Client: What is the target, and where is its site?

Consultant: It is a coil-containing protein from an unclassified Caudoviricetes phage, possibly just one domain. The site is a helical stretch and nearby loops, rich in lysine and arginine.

Client: The target sequence is: MSMFKMHDSDPINMKETKRVDWPFKNMEVGQTVEIGSEHNEMFQKARIAAHALASTKRWKFSTDLGSNGSLYIKRTA

The starting antibody Fv is: VH: EVQLQQSGAELVKPGASVKLSCTASGFTFTDYLIHWVKQRPEQGLEWIGRIYPEDGDTRYDPKFQGKATITADTSSNSAYLQVSSLTSEDTAVYYCARNDFNSNAMDYWGQGTSVTVSS VL: DIQMTQTTSSLSASLGDRVTISCRASQDISNFLNWYQQKPDGTVKLLIYYSYYLDSGVPSRFSGSGSGTDYSLTISNLEQEDVATYFCQQSYSGLLTFGGGTKLEIK

Structure prediction before any mutation:
């Protein structure tokens, strides 16, 4: 942990990773999840979680940053 | 508090088998992968394989295919590693570790179990 | 399989130093690179995942960087408690592999 309590100017290296309940486990082949640009700080975390699940389940995801700034994660297999 | 409690040290003879246990507490056992890692004396860490307790699926490094068997019992929140046909090369400390999908990393490790194979 | 190489097997440094430990993958692993600390008593802890994210509770003097095949762990302001062996590990493949480790000692 950071000996965190205050703030806040905290550098990016001090961020705690909170467990996120990602929807990836429930996706059928062909389904796509959109994460809006207002959540862009979560895009890399989403890629990590999708990759880990794909590797575990032997699934495949493709990811794409849309022209609208949204991240799209599609289950392709 | 997350804990992975491993079974005690083993002294075993060549040709025998050993079954090591790793009991989880403080988290939902079926939400995480459990990995097994080998470390021979004065050597590095070597991935053996893993199990996903939710569906029982396993995956092994090819070097351990046929040598190691990983199982899990969701009713006791325990994972097991069986190592067969023991030789001196199997003398090692064996760790279990959980793998968090959010980090794709082994974020908690057990204390290790020492296995000594001697005649 | 993906081979992970830590060419420096041991290094010695002074309290307060800045040290860098290198790790190279045999192929592009797209930042799926974790760093672990193994204390002399055998205790293993995750330090960094995805090449640069600090695990919860890890002091900020630890940092990770790199991309593609080349990664590094940096410890600034070295402290006595940092005496350990440091392992990189790729999680790009479902067949995980560790680097050989770099043992850090305080001189």
């Amino acid at each position: 942990m950071s000996m965190f309590k205050m703030h806040d100017s905290d550098p990016i290296n001090m961020k705690e990773t909170k467990r996120v309940d990602w929807p990836f486990k429930n996706m059928e082949v062909g389904q796509t999840v959109e994460i809006g640009s207002e959540h862009n700080e979560m895009f890399q975390k989403a890629r990590i979680a999708a990759h880990a699940l794909a590797s575990t389940k032997r699934w495949k995801f493709s990811t794409d940053l849309g022209s609208n700034g949204s991240l799209y994660i599609k289950r392709t297999a | 508090e997350v804990q992975l409690q491993q079974s005690g040290a083993e002294l075993v003879k060549p040709g025998a088998s050993v079954k090591l246990s790793c009991t989880a507490s403080g988290f939902t056992f079926t939400d995480y992968l459990i990995h097994w890692v080998k470390q021979r004396p004065e050597q590095g860490l070597e991935w053996i394989g893993r199990i996903y307790p939710e569906d029982g699926d396993t995956r092994y490094d090819p070097k351990f295919q046929g040598k190691a068997t990983i199982t899990a019992d969701t009713s006791s929140n325990s994972a097991y590693l069986q190592v067969s046909s023991l030789t001196s090369e199997d003398t090692a400390v064996y760790y279990c570790a959980r793998n968090d999908f959010n980090s794709n990393a082994m974020d908690y490790w057990g204390q290790g179990t020492s296995v000594t194979v001697s005649s | 399989d993906i081979q992970m190489t830590q060419t420096t097997s041991s290094l010695s440094a002074s309290l307060g130093d800045r040290v860098t430990i290198s790790c190279r993958a045999s192929q592009d692993i797209s930042n799926f690179l974790n760093w672990y600390q193994q204390k002399p008593d055998g205790t293993v802890k995750l330090l960094i995942y995805y090449s640069y994210y600090l695990d919860s509770g890890v002091p900020s003097r630890f940092s990770g960087s790199g991309s593609g095949t080349d990664y590094s762990l940096t410890i600034s302001n070295l402290e006595q408690e940092d005496v350990a062996t440091y392992f990189c590990q790729q999680s790009y493949s479902g067949l995980l592999t560790f680097g050989g480790g770099t043992k850090l000692e305080i001189k």

Consultant: Numbering is sequential along each chain, and residues without a heavy-chain or light-chain label are the target's. Every structure and outcome here is computed, with no measured affinity behind it. Each variant is compared with the template, the best design so far.

Client: What about lysines in place of light-chain Ser91 and Tyr92? The serine grazes His51, while the tyrosine packs against it and hydrogen-bonds through its backbone.

Consultant: Predicted affinity holds level, so the template stays. The packing goes but the backbone bond survives, suggesting the ring is dispensable.

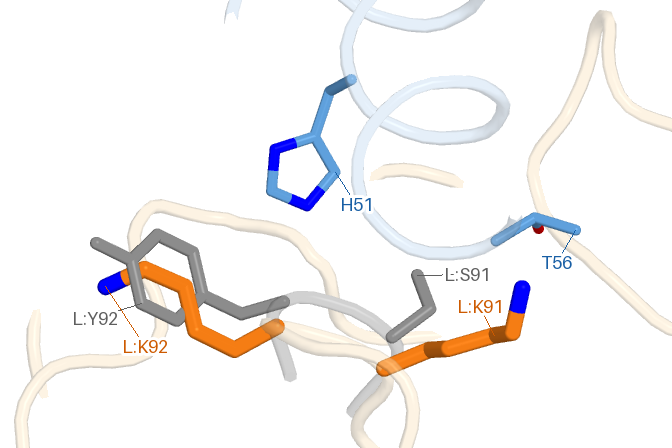
Lysines at light-chain 91 and 92 with His51 and Thr56; close-ups show old side chains gray, new ones orange and target residues blue. Only one of the repeated predictions is pictured each time, with dashes for its possible hydrogen bonds; a bond that most other predictions lack is treated as absent in the text.

Client: Serine in place of heavy-chain Glu54, and asparagine in place of light-chain Tyr50? The glutamate salt-bridges Lys57; the tyrosine contacts Gln44 and Ile48.

Consultant: Predicted affinity falls. Serine makes no lasting contact, and asparagine keeps only Ile48. Either loss could be responsible.

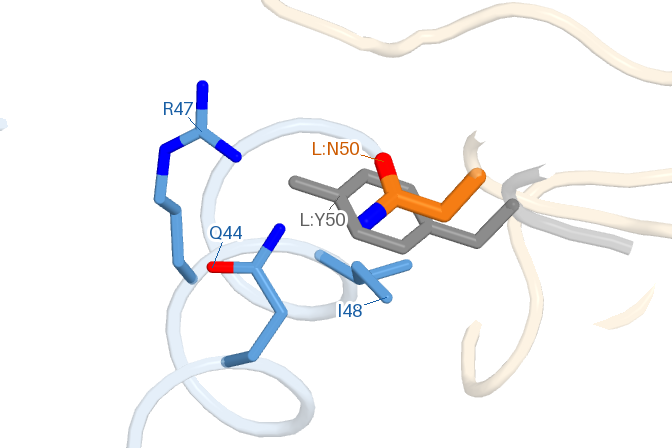
Asparagine at light-chain 50, with Gln44, Arg47 and Ile48.

Client: Tyrosine in place of heavy-chain Asp31, and tryptophan in place of heavy-chain Glu54? These acids pair with Arg19 and Lys57, respectively.

Consultant: The calculation disfavors this variant. Tyrosine rests against Arg19, and tryptophan finds no steady partner. The added bulk apparently cannot replace two salt bridges.

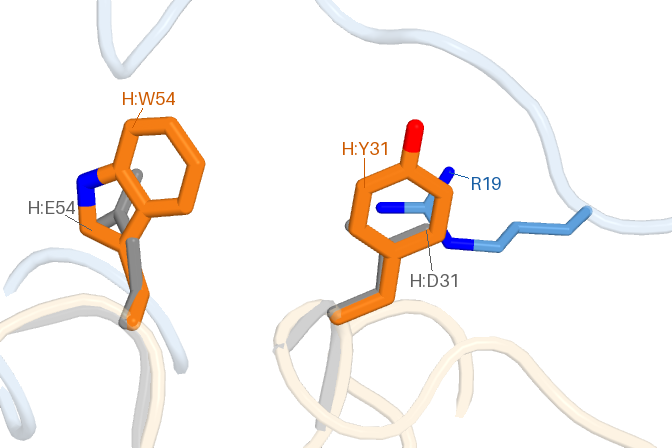
Heavy-chain Tyr31 and Trp54 with Arg19, the old binder overlaid on the new pose.

Client: Proline in place of heavy-chain Asn104, which lies against Ala52, with lysine in place of light-chain Ser91, which brushes His51?

Consultant: Predicted affinity rises, making this the template. Proline packs on Ile48, the lysine stays peripheral, and heavy-chain Asp100 gains a salt bridge to Arg19. Proline may stiffen the loop while offering a nonpolar surface, though its effect is not isolated.

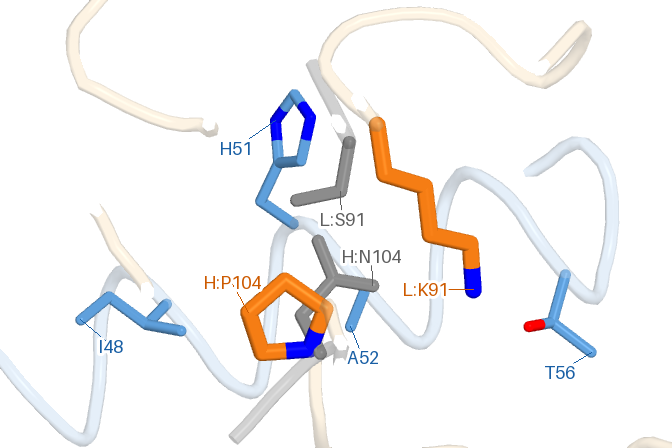
Heavy-chain Pro104 and light-chain Lys91, with Ile48, His51, Ala52 and Thr56.

Client: Tyrosine in place of light-chain Phe32, and lysine in place of light-chain Tyr92? Both rings touch His51, and the phenylalanine also reaches Ile48.

Consultant: This pair is favored by the calculation and joins the template. The new tyrosine packs on His51, and the lysine keeps the backbone bond to it. With nothing new touched, the contacts don't explain the gain.

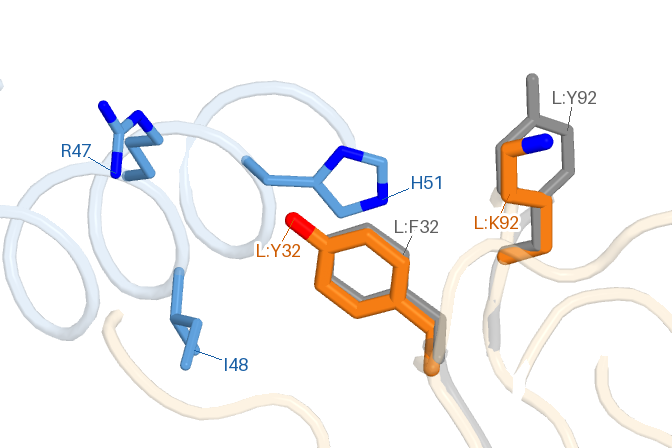
Light-chain Tyr32 and Lys92, with Arg47, Ile48 and His51.

Client: Threonine in place of heavy-chain Leu33, and asparagine in place of heavy-chain Arg50? Leucine packs on Thr56; arginine bonds to its backbone but sits near the like-charged Arg58.

Consultant: Predicted affinity decreases. Threonine only skims Thr56, asparagine loses contact, and two salt bridges to Lys57 disappear. The shorter side chains probably lack the reach.

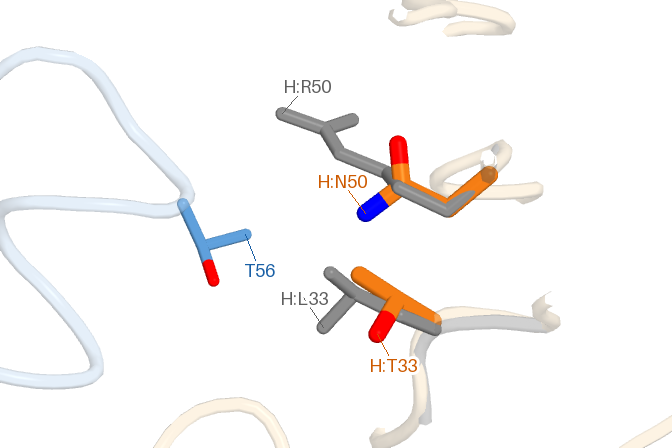
Heavy-chain Thr33 and Asn50 with Thr56, the old binder overlaid on the new pose.

Client: Proline in place of heavy-chain Leu33, beside Thr56, and leucine in place of heavy-chain Phe101, which covers Lys25 and Leu53?

Consultant: Predicted affinity falls sharply. Both touch Thr56, and leucine keeps Leu53 but lets go of Lys25. Salt bridges rearrange nearby, so proline may distort its loop, compounding the loss of the ring.

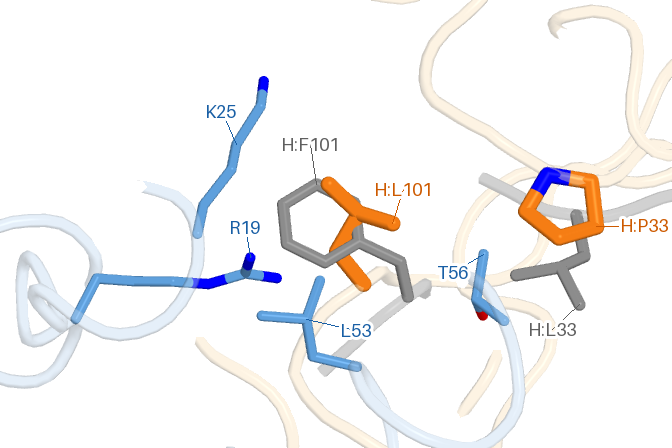
Heavy-chain Pro33 and Leu101, with Arg19, Lys25, Leu53 and Thr56.

Client: Glutamine in place of heavy-chain Asn102, which touches Trp22 and Ala49, and phenylalanine in place of light-chain Tyr32, against His51?

Consultant: The calculation sees little difference, and neither edit is kept. Glutamine touches Trp22 and Leu53, while phenylalanine still meets His51. The tyrosine's hydroxyl seems inessential.

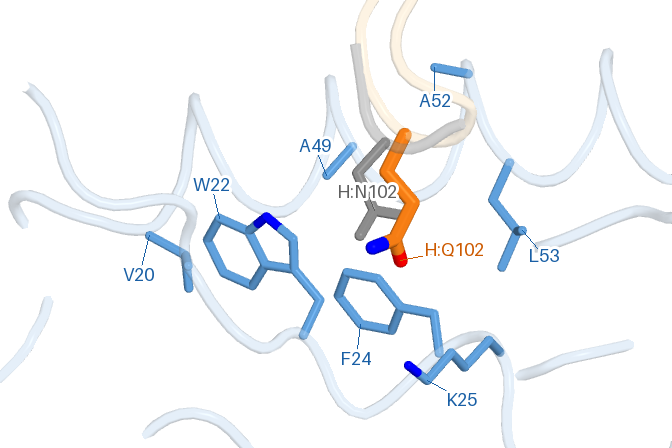
Heavy-chain Gln102, with target residues including Trp22, Ala49 and Leu53.

Client: Valine in place of heavy-chain Leu33, and leucine in place of heavy-chain Arg50, again the two that hold Thr56?

Consultant: The variant is disfavored by the calculation. Valine hardly reaches Thr56, and leucine, whose side chain cannot hydrogen-bond, has no stable contact. Polar and nonpolar replacements both seem to loosen this grip.

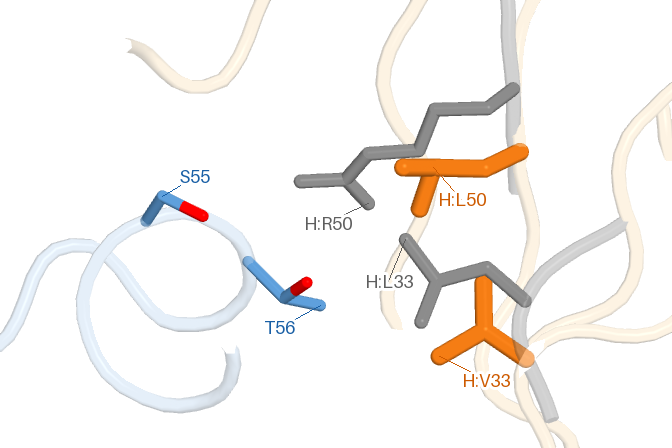
Heavy-chain Val33 and Leu50, with Ser55 and Thr56.

Client: Leucine in place of heavy-chain Phe101, over Lys25 and Leu53, with proline in place of light-chain Tyr52, which grazes Gln44?

Consultant: Here predicted affinity decreases. Leucine keeps both partners and adds Thr56, but proline loses Gln44, and heavy-chain Glu54 parts from Lys57. Leucine may fit less well than a flat ring, or proline may be the problem.

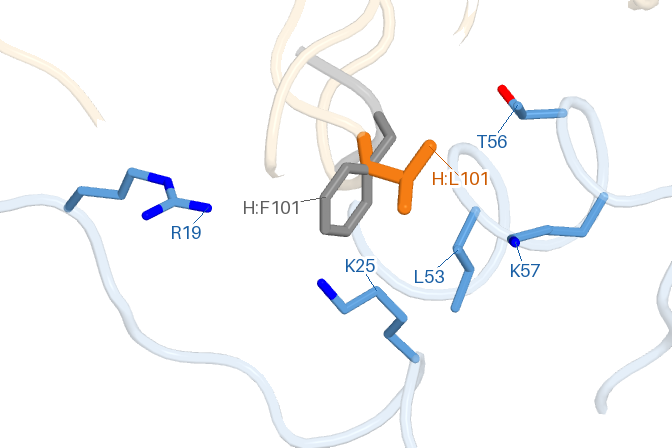
Heavy-chain Leu101, with Lys25, Leu53 and Thr56 among its surroundings.

Client: Aspartate in place of heavy-chain Asn102, against Trp22 and Ala49, and histidine in place of heavy-chain Ser103, at the edge of Ala52?

Consultant: Predicted affinity increases, and both edits enter the template. Aspartate keeps Ala49, histidine only brushes Ala52, and heavy-chain Tyr52 gains a hydrogen bond to Lys25. Negative charge may suit this basic site, although the aspartate forms no salt bridge.

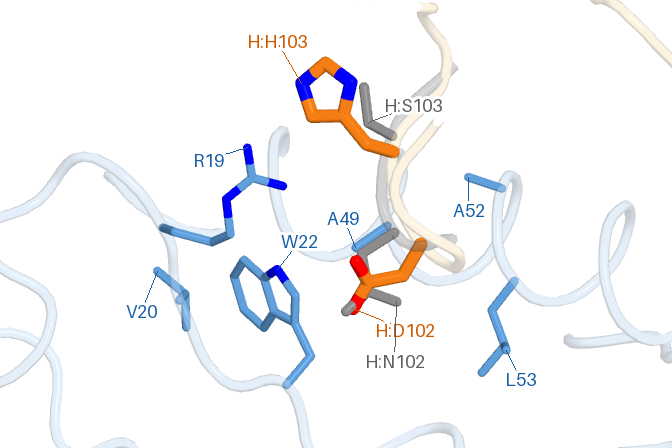
Heavy-chain Asp102 and His103, with target residues including Trp22, Ala49 and Ala52.

Client: Glutamate in place of heavy-chain Phe101, and serine in place of light-chain Lys91? The ring covers Lys25 and Leu53; the lysine skims His51 and Ser55.

Consultant: The calculation strongly disfavors it. Glutamate salt-bridges Lys25 but abandons Leu53, while serine stays marginal. A charge pair seems a poor exchange for nonpolar packing here.

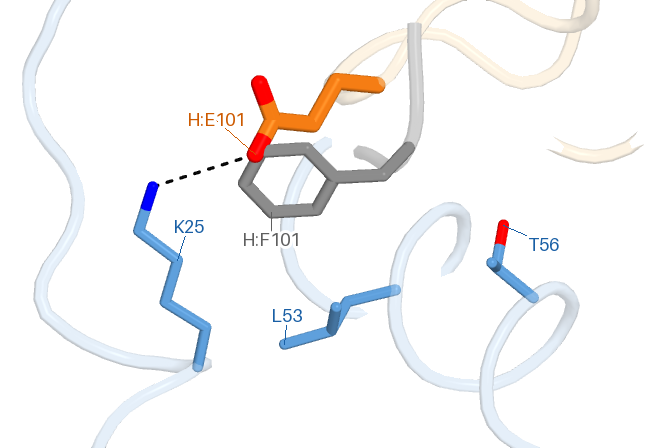
Heavy-chain Glu101, with Lys25, Leu53 and Thr56.

Client: And aspartate in place of heavy-chain Phe101, again with serine in place of light-chain Lys91, starting from those same contacts?

Consultant: Predicted affinity again falls steeply. Aspartate pairs with Arg19, leaving Lys25 and Leu53, and serine gains a backbone bond to His51. The missing ring is the likelier cause, though both variants also lack the lysine.

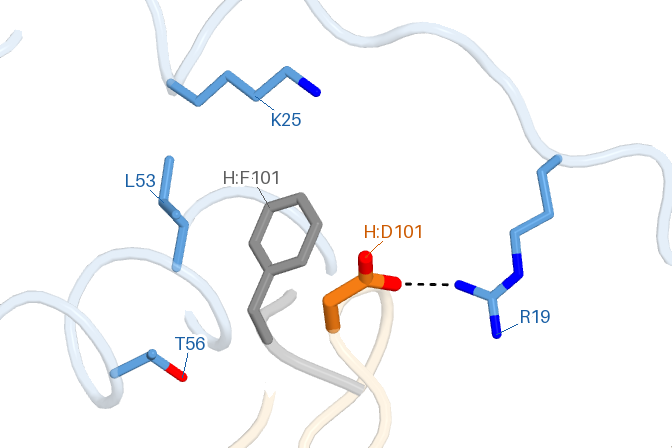
Heavy-chain Asp101, with Arg19, Lys25, Leu53 and Thr56.

Client: Valine in place of heavy-chain Arg59, which bonds to the Ser55 backbone and lies along Arg58, plus methionine in place of heavy-chain Phe101, over Lys25 and Leu53?

Consultant: Predicted affinity decreases. Valine loses the bond, methionine packs on Leu53 and Thr56 but misses Lys25, and heavy-chain Tyr52 loses its contacts. Any relief of charge repulsion apparently fails to cover these losses.

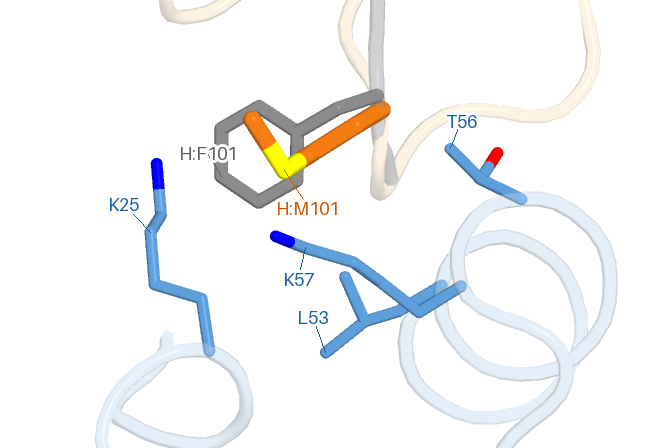
Heavy-chain Met101, with Lys25, Leu53, Thr56 and Lys57.

Client: Glutamate in place of heavy-chain Tyr52, and aspartate in place of light-chain Ser56? The tyrosine bonds to Lys25 and packs on Thr56 and Lys57; the serine grazes Lys18.

Consultant: That is disfavored by the calculation. Aspartate finds no partner. Glutamate salt-bridges Lys57, but heavy-chain Glu54 and Asp55 stop doing so, perhaps because the acids compete for one lysine.

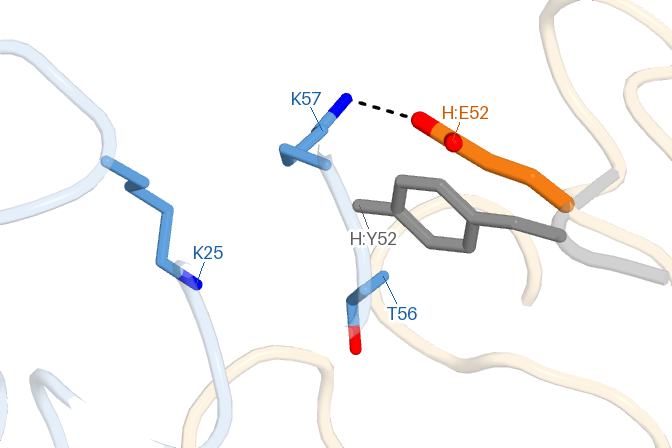
Heavy-chain Glu52, with Lys25, Thr56 and Lys57.

Client: Glutamine in place of heavy-chain Asp102, against Ala49, and asparagine in place of heavy-chain Pro104, against Ile48?

Consultant: Predicted affinity falls a long way. Glutamine shifts to Arg19 and Val20, asparagine returns to Ala52, and heavy-chain Phe101 leaves Lys25. Glutamine was tolerated alongside the proline earlier, so losing proline may reshape the loop, though the lost charge could also matter.

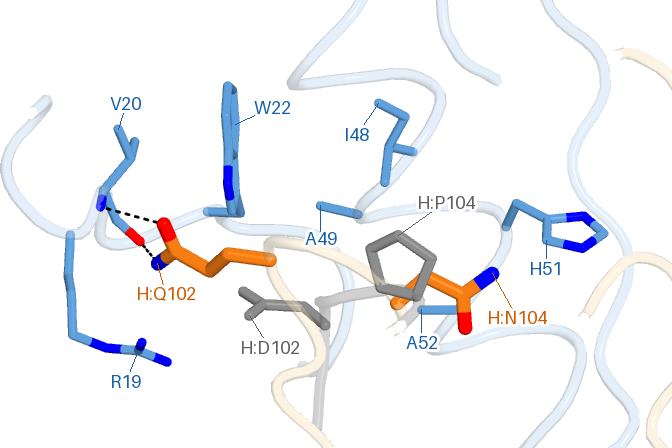
Heavy-chain Gln102 and Asn104 with Arg19, Val20, Ile48, Ala49 and Ala52, the old binder overlaid on the new pose.

Client: Which design is best overall?

Consultant: The current template, carrying heavy-chain Asp102, His103 and Pro104 and light-chain Tyr32, Lys91 and Lys92. Its predicted affinity is far above the starting design's, and its interface is modelled with confidence.

Its sequence is: VH: EVQLQQSGAELVKPGASVKLSCTASGFTFTDYLIHWVKQRPEQGLEWIGRIYPEDGDTRYDPKFQGKATITADTSSNSAYLQVSSLTSEDTAVYYCARNDFDHPAMDYWGQGTSVTVSS VL: DIQMTQTTSSLSASLGDRVTISCRASQDISNYLNWYQQKPDGTVKLLIYYSYYLDSGVPSRFSGSGSGTDYSLTISNLEQEDVATYFCQQKKSGLLTFGGGTKLEIK

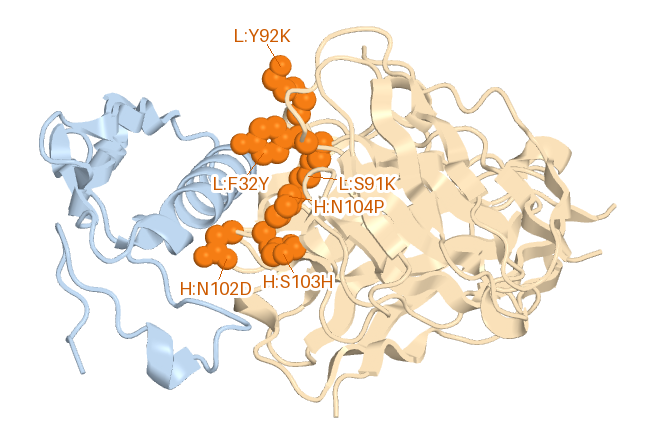
The final complex, target pale blue and binder pale orange, with changed side chains as orange spheres.

Client: So what does this target want from a binder?

Consultant: The predictions favor nonpolar packing along the helix, with acids for the surrounding charges. That means heavy-chain Phe101 over Lys25 and Leu53, heavy-chain Pro104 on Ile48, and light-chain aromatics at 32, 50 and 53 covering His51, Ile48 and Gln44. Thr56 suits heavy-chain Leu33 and Tyr52, while the long heavy-chain Arg50 and Arg59 reach the target's backbone. Heavy-chain Glu54 and Asp55 pair with Lys57, heavy-chain Asp57 with Arg58, and heavy-chain Asp100 with Arg19. Light-chain 92 seems to need only its backbone bond.

The predictions argue against trading heavy-chain 52 or 101 for an acid, even one that forms a salt bridge. They also disfavor variants that shorten the side chains around Thr56, remove heavy-chain Glu54 or undo heavy-chain Pro104. Since all edits come in pairs, each single-position preference is an inference.